# Substitutions in a minibinder for a B12-binding domain

The target is a bacterial B12-binding domain-containing protein.

Target sequence: MAERMPRILLAKLGHGHKEALLNLAKRLGDAGFEIVYTELEDPQAIVGTAIQESVDHIGITVLEDGDIGPVEQIKNFLDDGEESHITIAVGGLIEREQLEELKGMGVDACFPRGTSFDELIRWAQENIASRGPTSLQGK

Starting minibinder: SPLRRIYSPEIQRRRALKGLAVFRDYYLRGEANPEKVSAAERAERKRVFLAVALDTARKLEEVAAQ

Predicted starting complex, target first:
Amino acid sequence: MAERMPRILLAKLGHGHKEALLNLAKRLGDAGFEIVYTELEDPQAIVGTAIQESVDHIGITVLEDGDIGPVEQIKNFLDDGEESHITIAVGGLIEREQLEELKGMGVDACFPRGTSFDELIRWAQENIASRGPTSLQGK
Amino acid sequence: SPLRRIYSPEIQRRRALKGLAVFRDYYLRGEANPEKVSAAERAERKRVFLAVALDTARKLEEVAAQ
């Protein structure tokens, strides 16, 4: 079977910091990931995009005035749709109490405020693999 | 895209249609709840769904050409 680049859907919750998000997308692309960027913030729209683009991972950045409630809904829609092979990581402007809440939602990683792009990229290289629906049928 | 070559045509079609159905449901839920979803947001959901539908048709044509 042909090997393919891992694909990441980059999504955001909240406003601002667009240049930093696009820089992160560029750096992940340079690191060997195929990046799909979305401005859609509704959980169903994010999940629909993730399915249609056959992503391996959803990276969610919480920004100004962002709420983490959508993260749990995204996880639930993935599980209900039998798409649990798509992993979720959450970072950005996250307060300490939100980190605990995110851990309870079953996301695959959460990164405290101030985590460097180098650390995020290293985590992605070590933890995100390209997997297709066919490779996951055997569990 | 490289993913079309990794997945079988059947899987590619199923994923495109599954993703489209999520956008359809997102749009229709807004239409069913005008007291909770503004007219501007409902119009945007419709625009997105229609755009995804056209893109899905293009994807299905590409799959059929494999």
């Amino acid at each position: 079977m042909a090997e393919r680049m891992p694909r990441i859907l980059l999504a955001k919750l909240g406003h601002g910091h667009k240049e930093a998000l696009l820089n992160l997308a560029k750096r992940l692309g340079d690191a060997g990931f195929e990046i799909v960027y979305t401005e859609l913030e509704d959980p169903q729209a994010i999940v629909g995009t993730a399915i249609q683009e056959s992503v391996d991972h959803i990276g969610i950045t919480v920004l100004e005035d962002g709420d983490i409630g959508p993260v749990e809904q995204i996880k639930n829609f993935l599980d209900d749709g039998e798409e649990s092979h798509i992993t979720i990581a959450v970072g950005g402007l996250i307060e300490r109490e939100q980190l605990e809440e995110l851990k309870g939602m079953g996301v695959d990683a959460c990164f405290p405020r101030g985590t460097s792009f180098d650390e995020l990229i290293r985590w992605a290289q070590e933890n995100i693999a390209s997997r297709g629906p066919t490779s996951l049928q055997g569990k | 895209s490289p993913l079309r070559r990794i997945y079988s045509p059947e899987i590619q079609r199923r994923r495109a249609l599954k993703g489209l159905a999520v956008f359809r449901d997102y749009y229709l839920r807004g239409e069913a709840n005008p007291e909770k979803v503004s007219a501007a947001e409902r119009a945007e959901r419709k625009r997105v769904f229609l755009a995804v539908a056209l893109d899905t048709a293009r994807k299905l044509e590409e799959v059929a050409a494999q």

All structures and binding effects here are computed predictions that would need confirming by experiment.

## p.Tyr7Val/p.Arg29Leu/p.Val52Ser

The template, meaning the best design so far, is initially the starting minibinder. Its Tyr7 hydrogen-bonds to target Arg4, its Arg29 to target Gln44, and its Val52 grazes target Gln52. Do these substitutions weaken or strengthen binding?

Result: They weaken predicted binding. No reliable complex emerges, so lost hydrogen bonds are only a possible explanation.

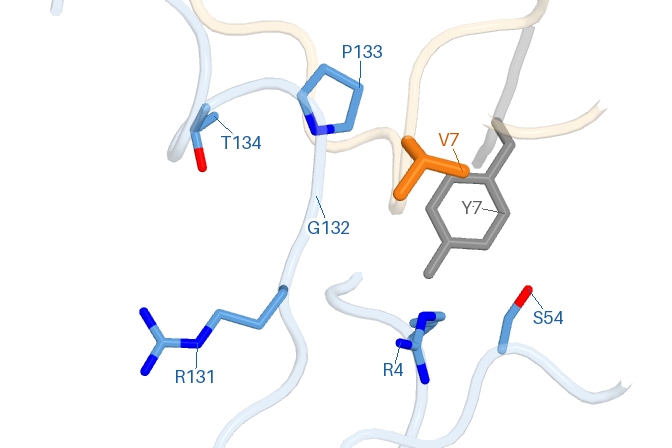
p.Tyr7Val, with the old side chain gray, the new one orange, and target residues including Arg4 and Pro133 blue. These views use one predicted model apiece and draw its polar contacts as dashes; the text counts only contacts that most of the models share.

## p.Pro2Val/p.Tyr7Leu/p.Tyr26Trp

Binder Pro2 has no lasting contact, Tyr7 bonds to target Arg4, and Tyr26 rests against target Asp42, Gln44 and Ala45. Which better describes this variant: stronger than the template, or weaker?

Result: A far stronger predicted binder, and the new template. Trp26 keeps tyrosine's contacts and hydrogen-bonds to target Asp42, which also gains a salt bridge with binder Arg45. Leu7 still touches target Arg4, without the hydrogen bond. The larger indole plausibly helps, though its effect is not isolated.

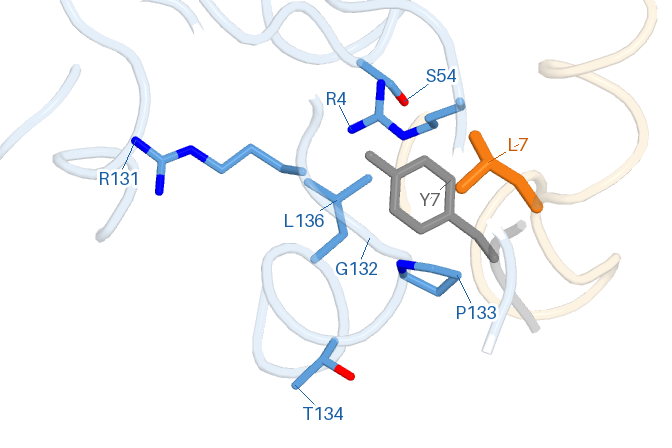
p.Tyr7Leu beside target Arg4, Pro133 and Leu136.

## p.Thr56Gln

Thr56, on the binder's second helix, hydrogen-bonds to target Gln52. Imagine changing only this residue to glutamine. How would affinity compare?

Result: Much lower predicted affinity. The binding mode is uncertain, but glutamine may be too long to reproduce threonine's bond.

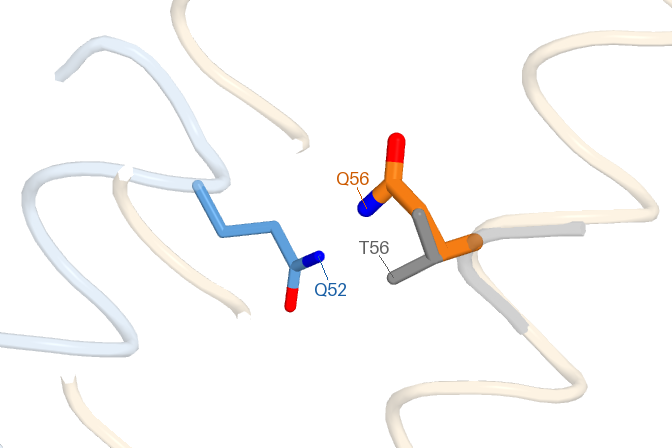
p.Thr56Gln overlaid on the template's pose, beside target Gln52.

## p.Arg4Ala/p.Arg15Gln/p.Thr56Ile

Binder Arg4 has no stable partner, Arg15 touches target Ile51 and forms a salt bridge with target Glu83, and Thr56 bonds to target Gln52. Would this variant bind more weakly or more strongly?

Result: Far more weakly, the prediction says, with no dependable placement. Isoleucine lacks threonine's hydrogen-bonding hydroxyl, which is one possible cause.

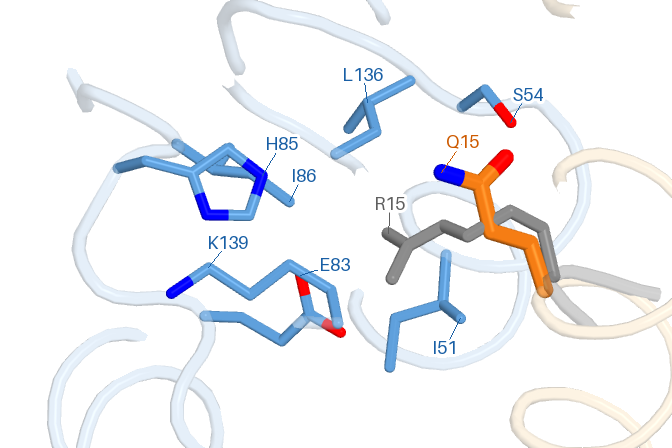
p.Arg15Gln overlaid on the template's pose, near target Ile51 and Glu83.

## p.Trp26Asn/p.Thr56Asn/p.Lys59His

Binder Trp26 covers target Asp42, Gln44 and Ala45, Thr56 bonds to target Gln52, and Lys59 pairs with target Glu53. Do these substitutions weaken or strengthen binding?

Result: They greatly weaken modelled binding. Both asparagines preserve the hydrogen bonds, but Asn26 covers less surface and His59 loses the salt bridge. Hydrogen bonds alone seem insufficient.

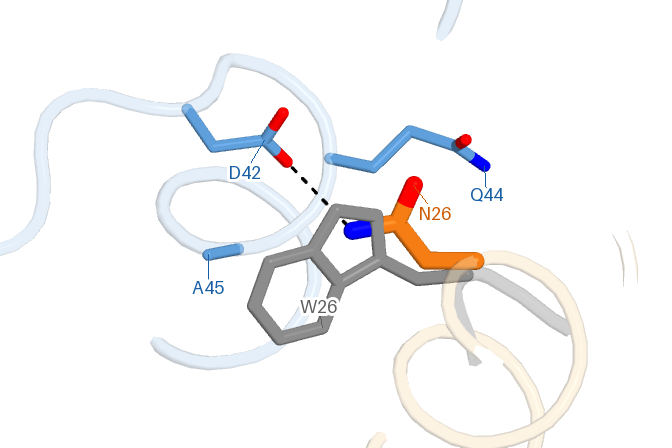
p.Trp26Asn beside target Asp42, Gln44 and Ala45.

## p.Arg15Gln

Arg15, on the binder's first helix, meets target Ile51 and Glu83. With glutamine here as the only change, is the binder stronger or weaker?

Result: Neither; it is predicted to bind equivalently, and the template stays. Gln15 hydrogen-bonds to target Glu83 and touches target Pro133, perhaps compensating for the salt bridge.

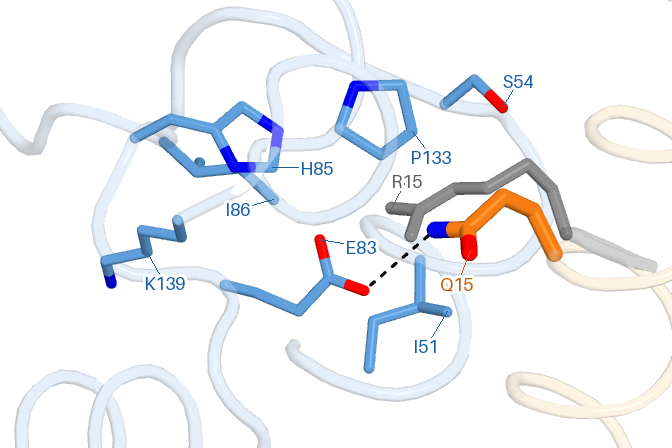
p.Arg15Gln among target Ile51, Glu83 and Pro133.

## p.Ile6Val/p.Arg15Glu/p.Lys18Glu

Binder Ile6 touches target Ala2, while Arg15 and Lys18 both form salt bridges with target Glu83. Imagine trimming the first and reversing both charges. How would affinity compare?

Result: Much lower computed affinity. The binder shifts, with Val6 meeting target Pro133. Although Glu15 pairs with target Arg131, both glutamates lie near target Glu83 and probably repel it.

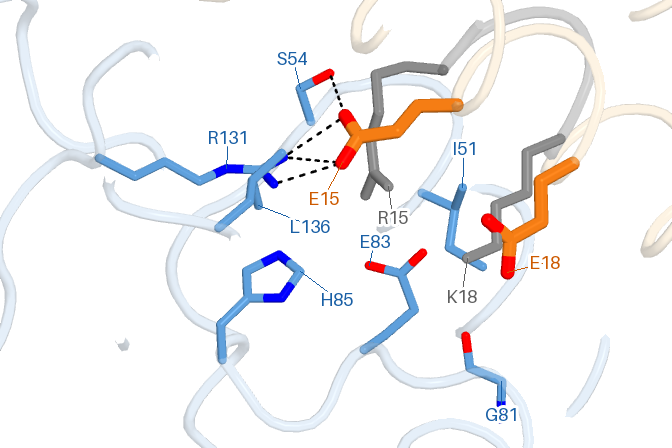
p.Arg15Glu/p.Lys18Glu near target Glu83 and Arg131.

## p.Ser1Tyr/p.Arg15Tyr/p.Asp25Ser

Binder Ser1 brushes target Met5 and Glu34, Arg15 pairs with target Glu83, and Asp25 hydrogen-bonds to target Gln44. Would this variant bind more weakly or more strongly?

Result: Far weaker binding is expected. Tyrosine may fit poorly at position 15, but there is no trustworthy structure to check.

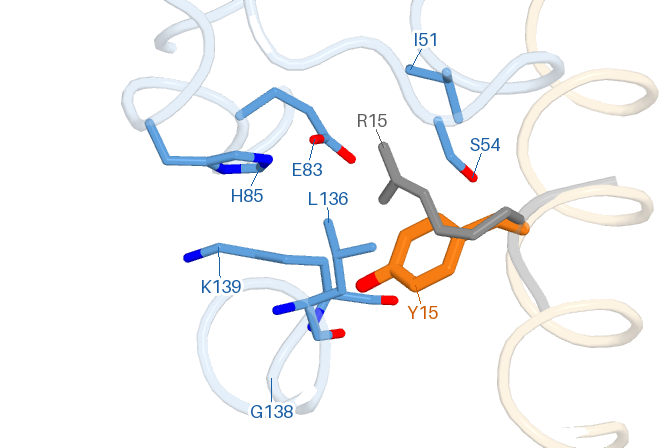
p.Arg15Tyr overlaid on the template's pose, near target Ile51 and Glu83.

## p.Ala16Leu

Ala16, on the binder's first helix, only just reaches target Gln52. Does leucine here weaken or strengthen binding?

Result: It strengthens predicted binding and joins the template. Leu16 lies against target Gln52, with a backbone hydrogen bond as well. The longer side chain probably fills space that alanine leaves open.

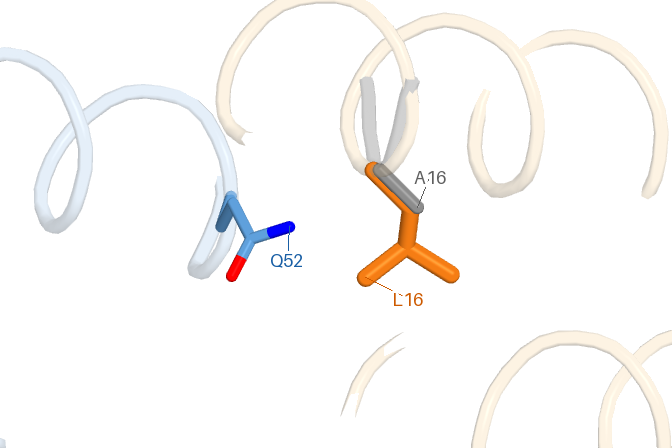
p.Ala16Leu beside target Gln52.

## p.Leu7Phe/p.Arg14Tyr/p.Arg15Leu

Binder Leu7 contacts target Arg4 and Leu136, Arg14 skims the target's C-terminal tail, and Arg15 pairs with target Glu83. Which describes this variant: stronger or weaker?

Result: A much weaker predicted binder. It repositions, putting Phe7 on target Leu40 and Leu15 on target Gly48. Removing a polar partner for target Glu83 may contribute.

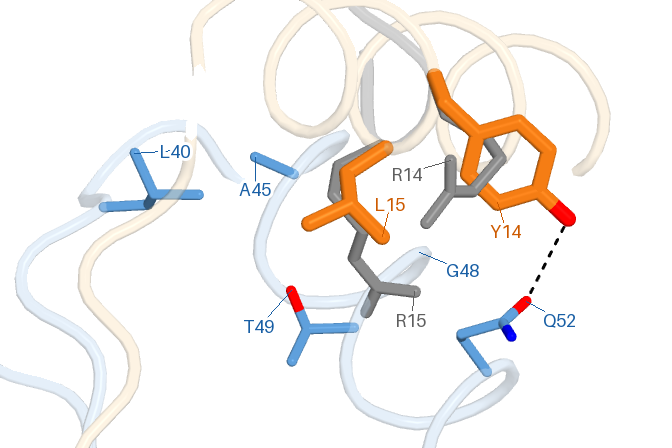
p.Arg14Tyr/p.Arg15Leu, with the old binder overlaid on the new pose, near target Gly48 and Gln52.

## p.Ile11Glu/p.Arg15Gln/p.Asp25Gly

Binder Ile11 sits against target Pro133 and Leu136, Arg15 pairs with target Glu83, and Asp25 bonds to target Gln44. Imagine replacing all three. How would affinity compare?

Result: Much lower modelled affinity. These positions lose their contacts with target Leu136, Glu83 and Gln44. Since Gln15 is tolerated alone in the previous template, suspicion falls on placing charge against a nonpolar patch and flexible glycine within a helix.

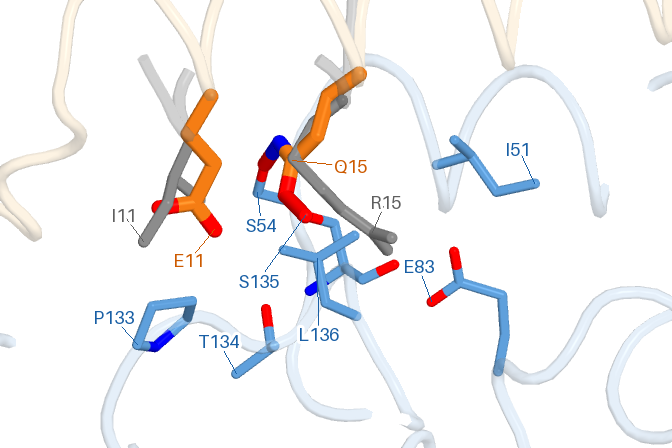
p.Ile11Glu/p.Arg15Gln near target Glu83, Pro133 and Leu136.

## p.Arg5Ile/p.Arg14Leu/p.Arg29Ser

These binder arginines make glancing contacts: Arg5 with the target's N-terminus, Arg14 with its tail, and Arg29 with its Gln44 and Phe77. Would this variant bind more weakly or more strongly?

Result: More weakly, by prediction. The replacements make little contact, and binder Asp25 loses its bond to target Gln44. The contacts offer no clear explanation.

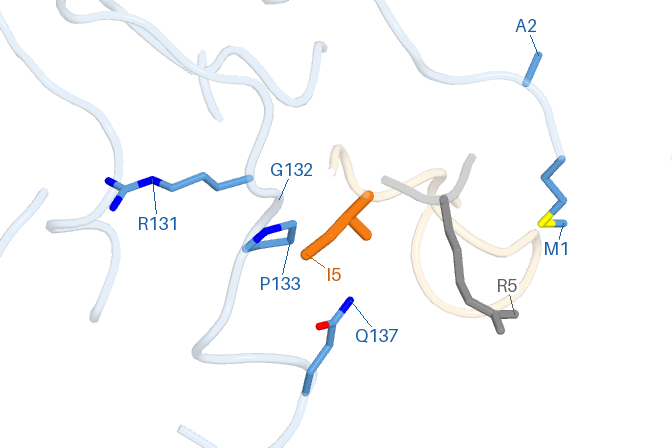
p.Arg5Ile near target Met1 and Ala2.

## p.Arg5Ala/p.Phe23Met/p.Ala57Gly

Binder Phe23 lies across target Leu40, Ala45, Gly48 and Thr49, while binder Arg5 and Ala57 make little or no contact. Do these substitutions weaken or strengthen binding?

Result: Neither; predicted binding is steady, and the template stays. Met23 still covers target Ala45 and Gly48, suggesting that another sizeable hydrophobic residue can serve.

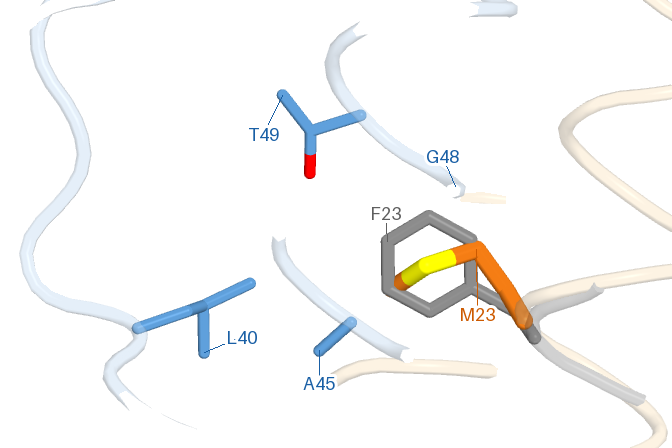
p.Phe23Met beside target Leu40, Ala45, Gly48 and Thr49.

## p.Arg29Glu

Binder Arg29 lightly brushes target Gln44 and Phe77. With its charge reversed, is the binder stronger or weaker?

Result: Neither; computed binding is equivalent, so the template stands. Glu29 remains peripheral, which probably explains the tolerance. Binder Asp25 loses its bond to target Gln44 without apparent cost.

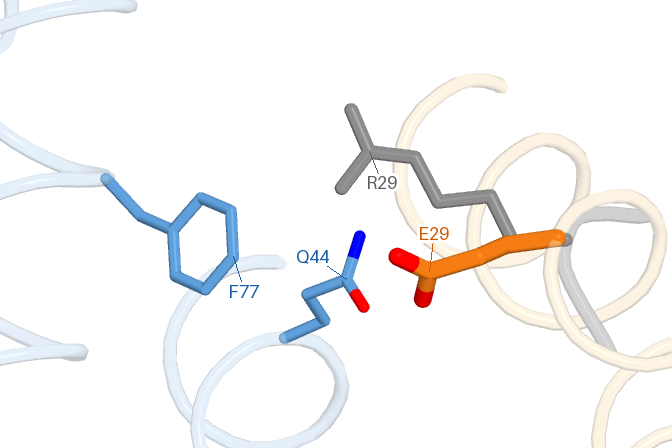
p.Arg29Glu near target Gln44 and Phe77.

## p.Arg15Lys

Binder Arg15 touches target Ile51 and pairs with target Glu83. Imagine a version differing only by lysine here. How would affinity compare?

Result: Much lower predicted affinity. Lys15 keeps the salt bridge but loses target Ile51. Glutamine also loses that contact without penalty, so the contacts do not explain this drop.

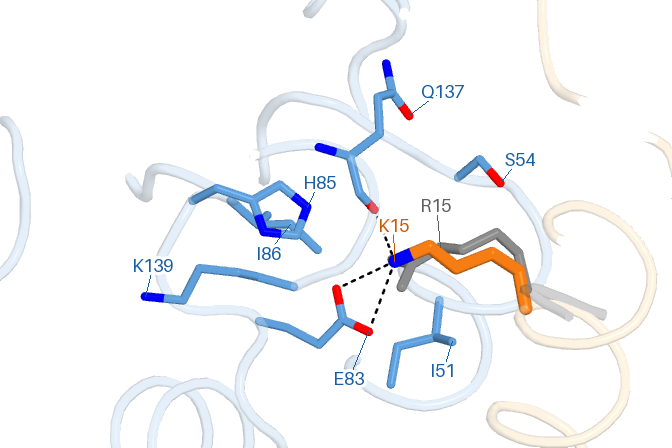
p.Arg15Lys near target Ile51 and Glu83.

## p.Val2Pro/p.Ile6Asp/p.Arg29Glu

In the binder's opening loop, Val2 grazes target Glu3, and Ile6 grazes target Ala2 and Pro133. Binder Arg29 skims target Gln44. Would this variant bind more weakly or more strongly?

Result: More strongly, by prediction, and it becomes the template. Asp6 forms a salt bridge with target Arg4, Pro2 makes a backbone hydrogen bond to target Arg7, and the binder's own Arg4 engages target Arg7 and Ser54. Because p.Arg29Glu alone is neutral, the loop substitutions probably supply the gain.

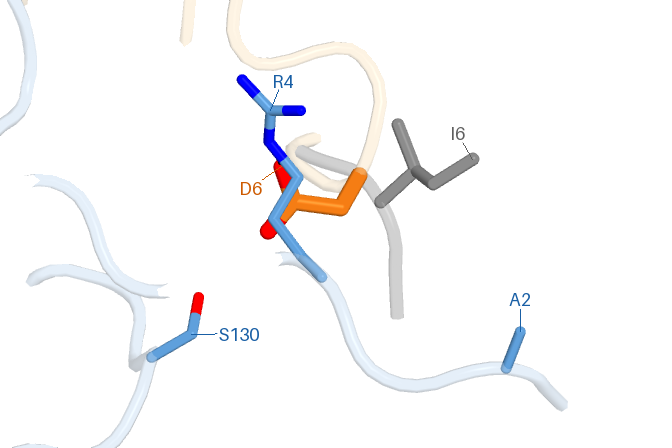
p.Ile6Asp near target Ala2, Arg4 and Ser130.

## p.Leu7Arg/p.Phe23Met/p.Leu54Arg

Binder Leu7 now skims target Ser54, Gly132 and Pro133, Phe23 covers the patch around target Gly48, and Leu54 has no lasting contact. Do these substitutions weaken or strengthen binding?

Result: Neither; modelled binding holds steady, and the template stays. Arg7 pairs with target Asp56, perhaps offset by binder Arg4 sitting near the like-charged target Arg7. Met23 again covers target Ala45 and Gly48.

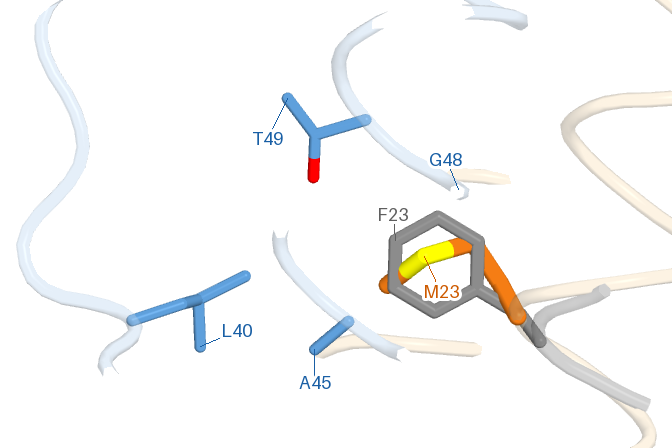
p.Phe23Met with target Leu40, Ala45, Gly48 and Thr49.

## p.Asp55Asn

Binder Asp55 hydrogen-bonds to target Gln52 but lies near negatively charged target Glu53. Does neutral asparagine make a stronger binder or a weaker one?

Result: Neither; predicted binding is equivalent, and Asp55 stays. Relief from repulsion may be cancelled by losing that hydrogen bond and binder Lys59's salt bridge to target Glu53.

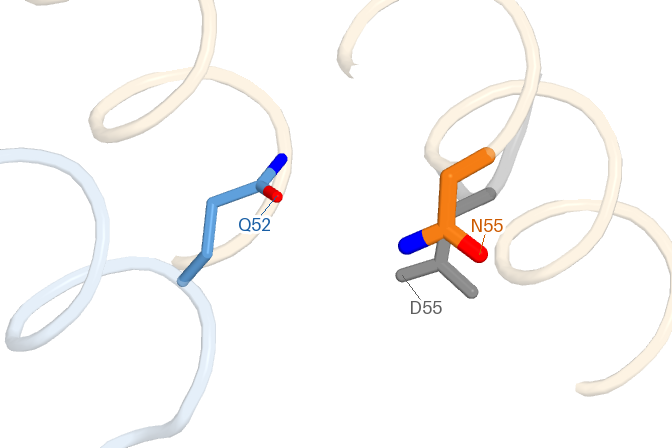
p.Asp55Asn beside target Gln52.

## p.Leu16Tyr/p.Lys18His/p.Asp55Tyr

Binder Leu16 and Asp55 contact target Gln52, while Lys18 engages target Ile51, Gly81 and Glu83. Imagine putting rings at all three positions. How would affinity compare?

Result: Comparable predicted affinity, leaving the template unchanged. Tyr16 still rests on target Gln52, His18 hydrogen-bonds to target Glu83, and Tyr55 to target Glu53. These bonds may compensate for the lost salt bridges.

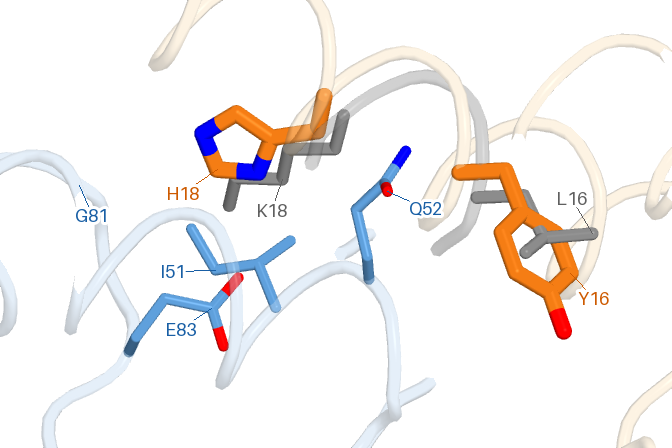
p.Leu16Tyr/p.Lys18His near target Ile51, Gln52, Gly81 and Glu83.

## The best design: p.Ile6Asp/p.Tyr7Leu/p.Ala16Leu/p.Tyr26Trp/p.Arg29Glu

The last template ranks highest and is predicted to bind far better than the start. Position 2 has returned to proline.

Final sequence: SPLRRDLSPEIQRRRLLKGLAVFRDWYLEGEANPEKVSAAERAERKRVFLAVALDTARKLEEVAAQ

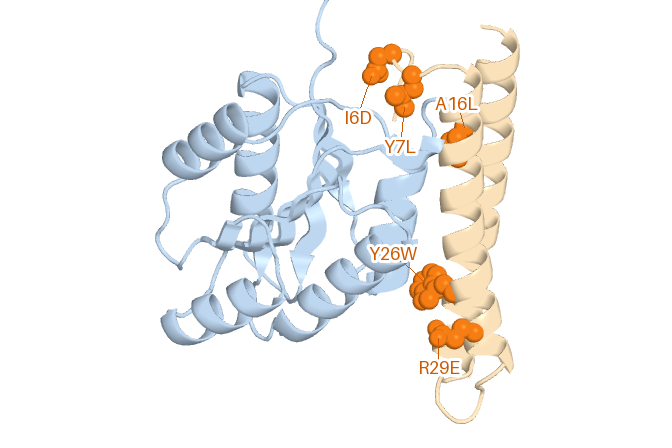
The final complex, with the target pale blue, the binder pale orange, and side chains that differ from the start as orange spheres.

## What this target wants

The predictions favor large, mostly nonpolar side chains on the binder's first helix, facing the target helix around Gly48. Tryptophan at 26 offers broad contact and a hydrogen bond to target Asp42, although it is never tested alone. Position 23 accepts phenylalanine or methionine. At 16, leucine beats alanine against target Gln52, and tyrosine is tolerated in combination.

Around this core, the predictions favor matched polar partners. Binder Thr56 suits target Gln52, while binder Arg45 and Lys59 pair with target Asp42 and Glu53, though the latter bridge appears dispensable. Target Glu83 is served by binder Arg15 and Lys18, with Gln15 tolerated alone and His18 in combination. In the binder's loop, Pro2 and Asp6 together suit the target's basic N-terminal stretch. Binder position 29 takes either charge.

The clearest substitutions to avoid are p.Thr56Gln and p.Arg15Lys, each of which sharply lowers predicted affinity alone despite preserving polarity or charge. Less directly, the combined variants argue against acidic residues at binder positions 11, 15 and 18, leucine or tyrosine at 15, and a small side chain at 26.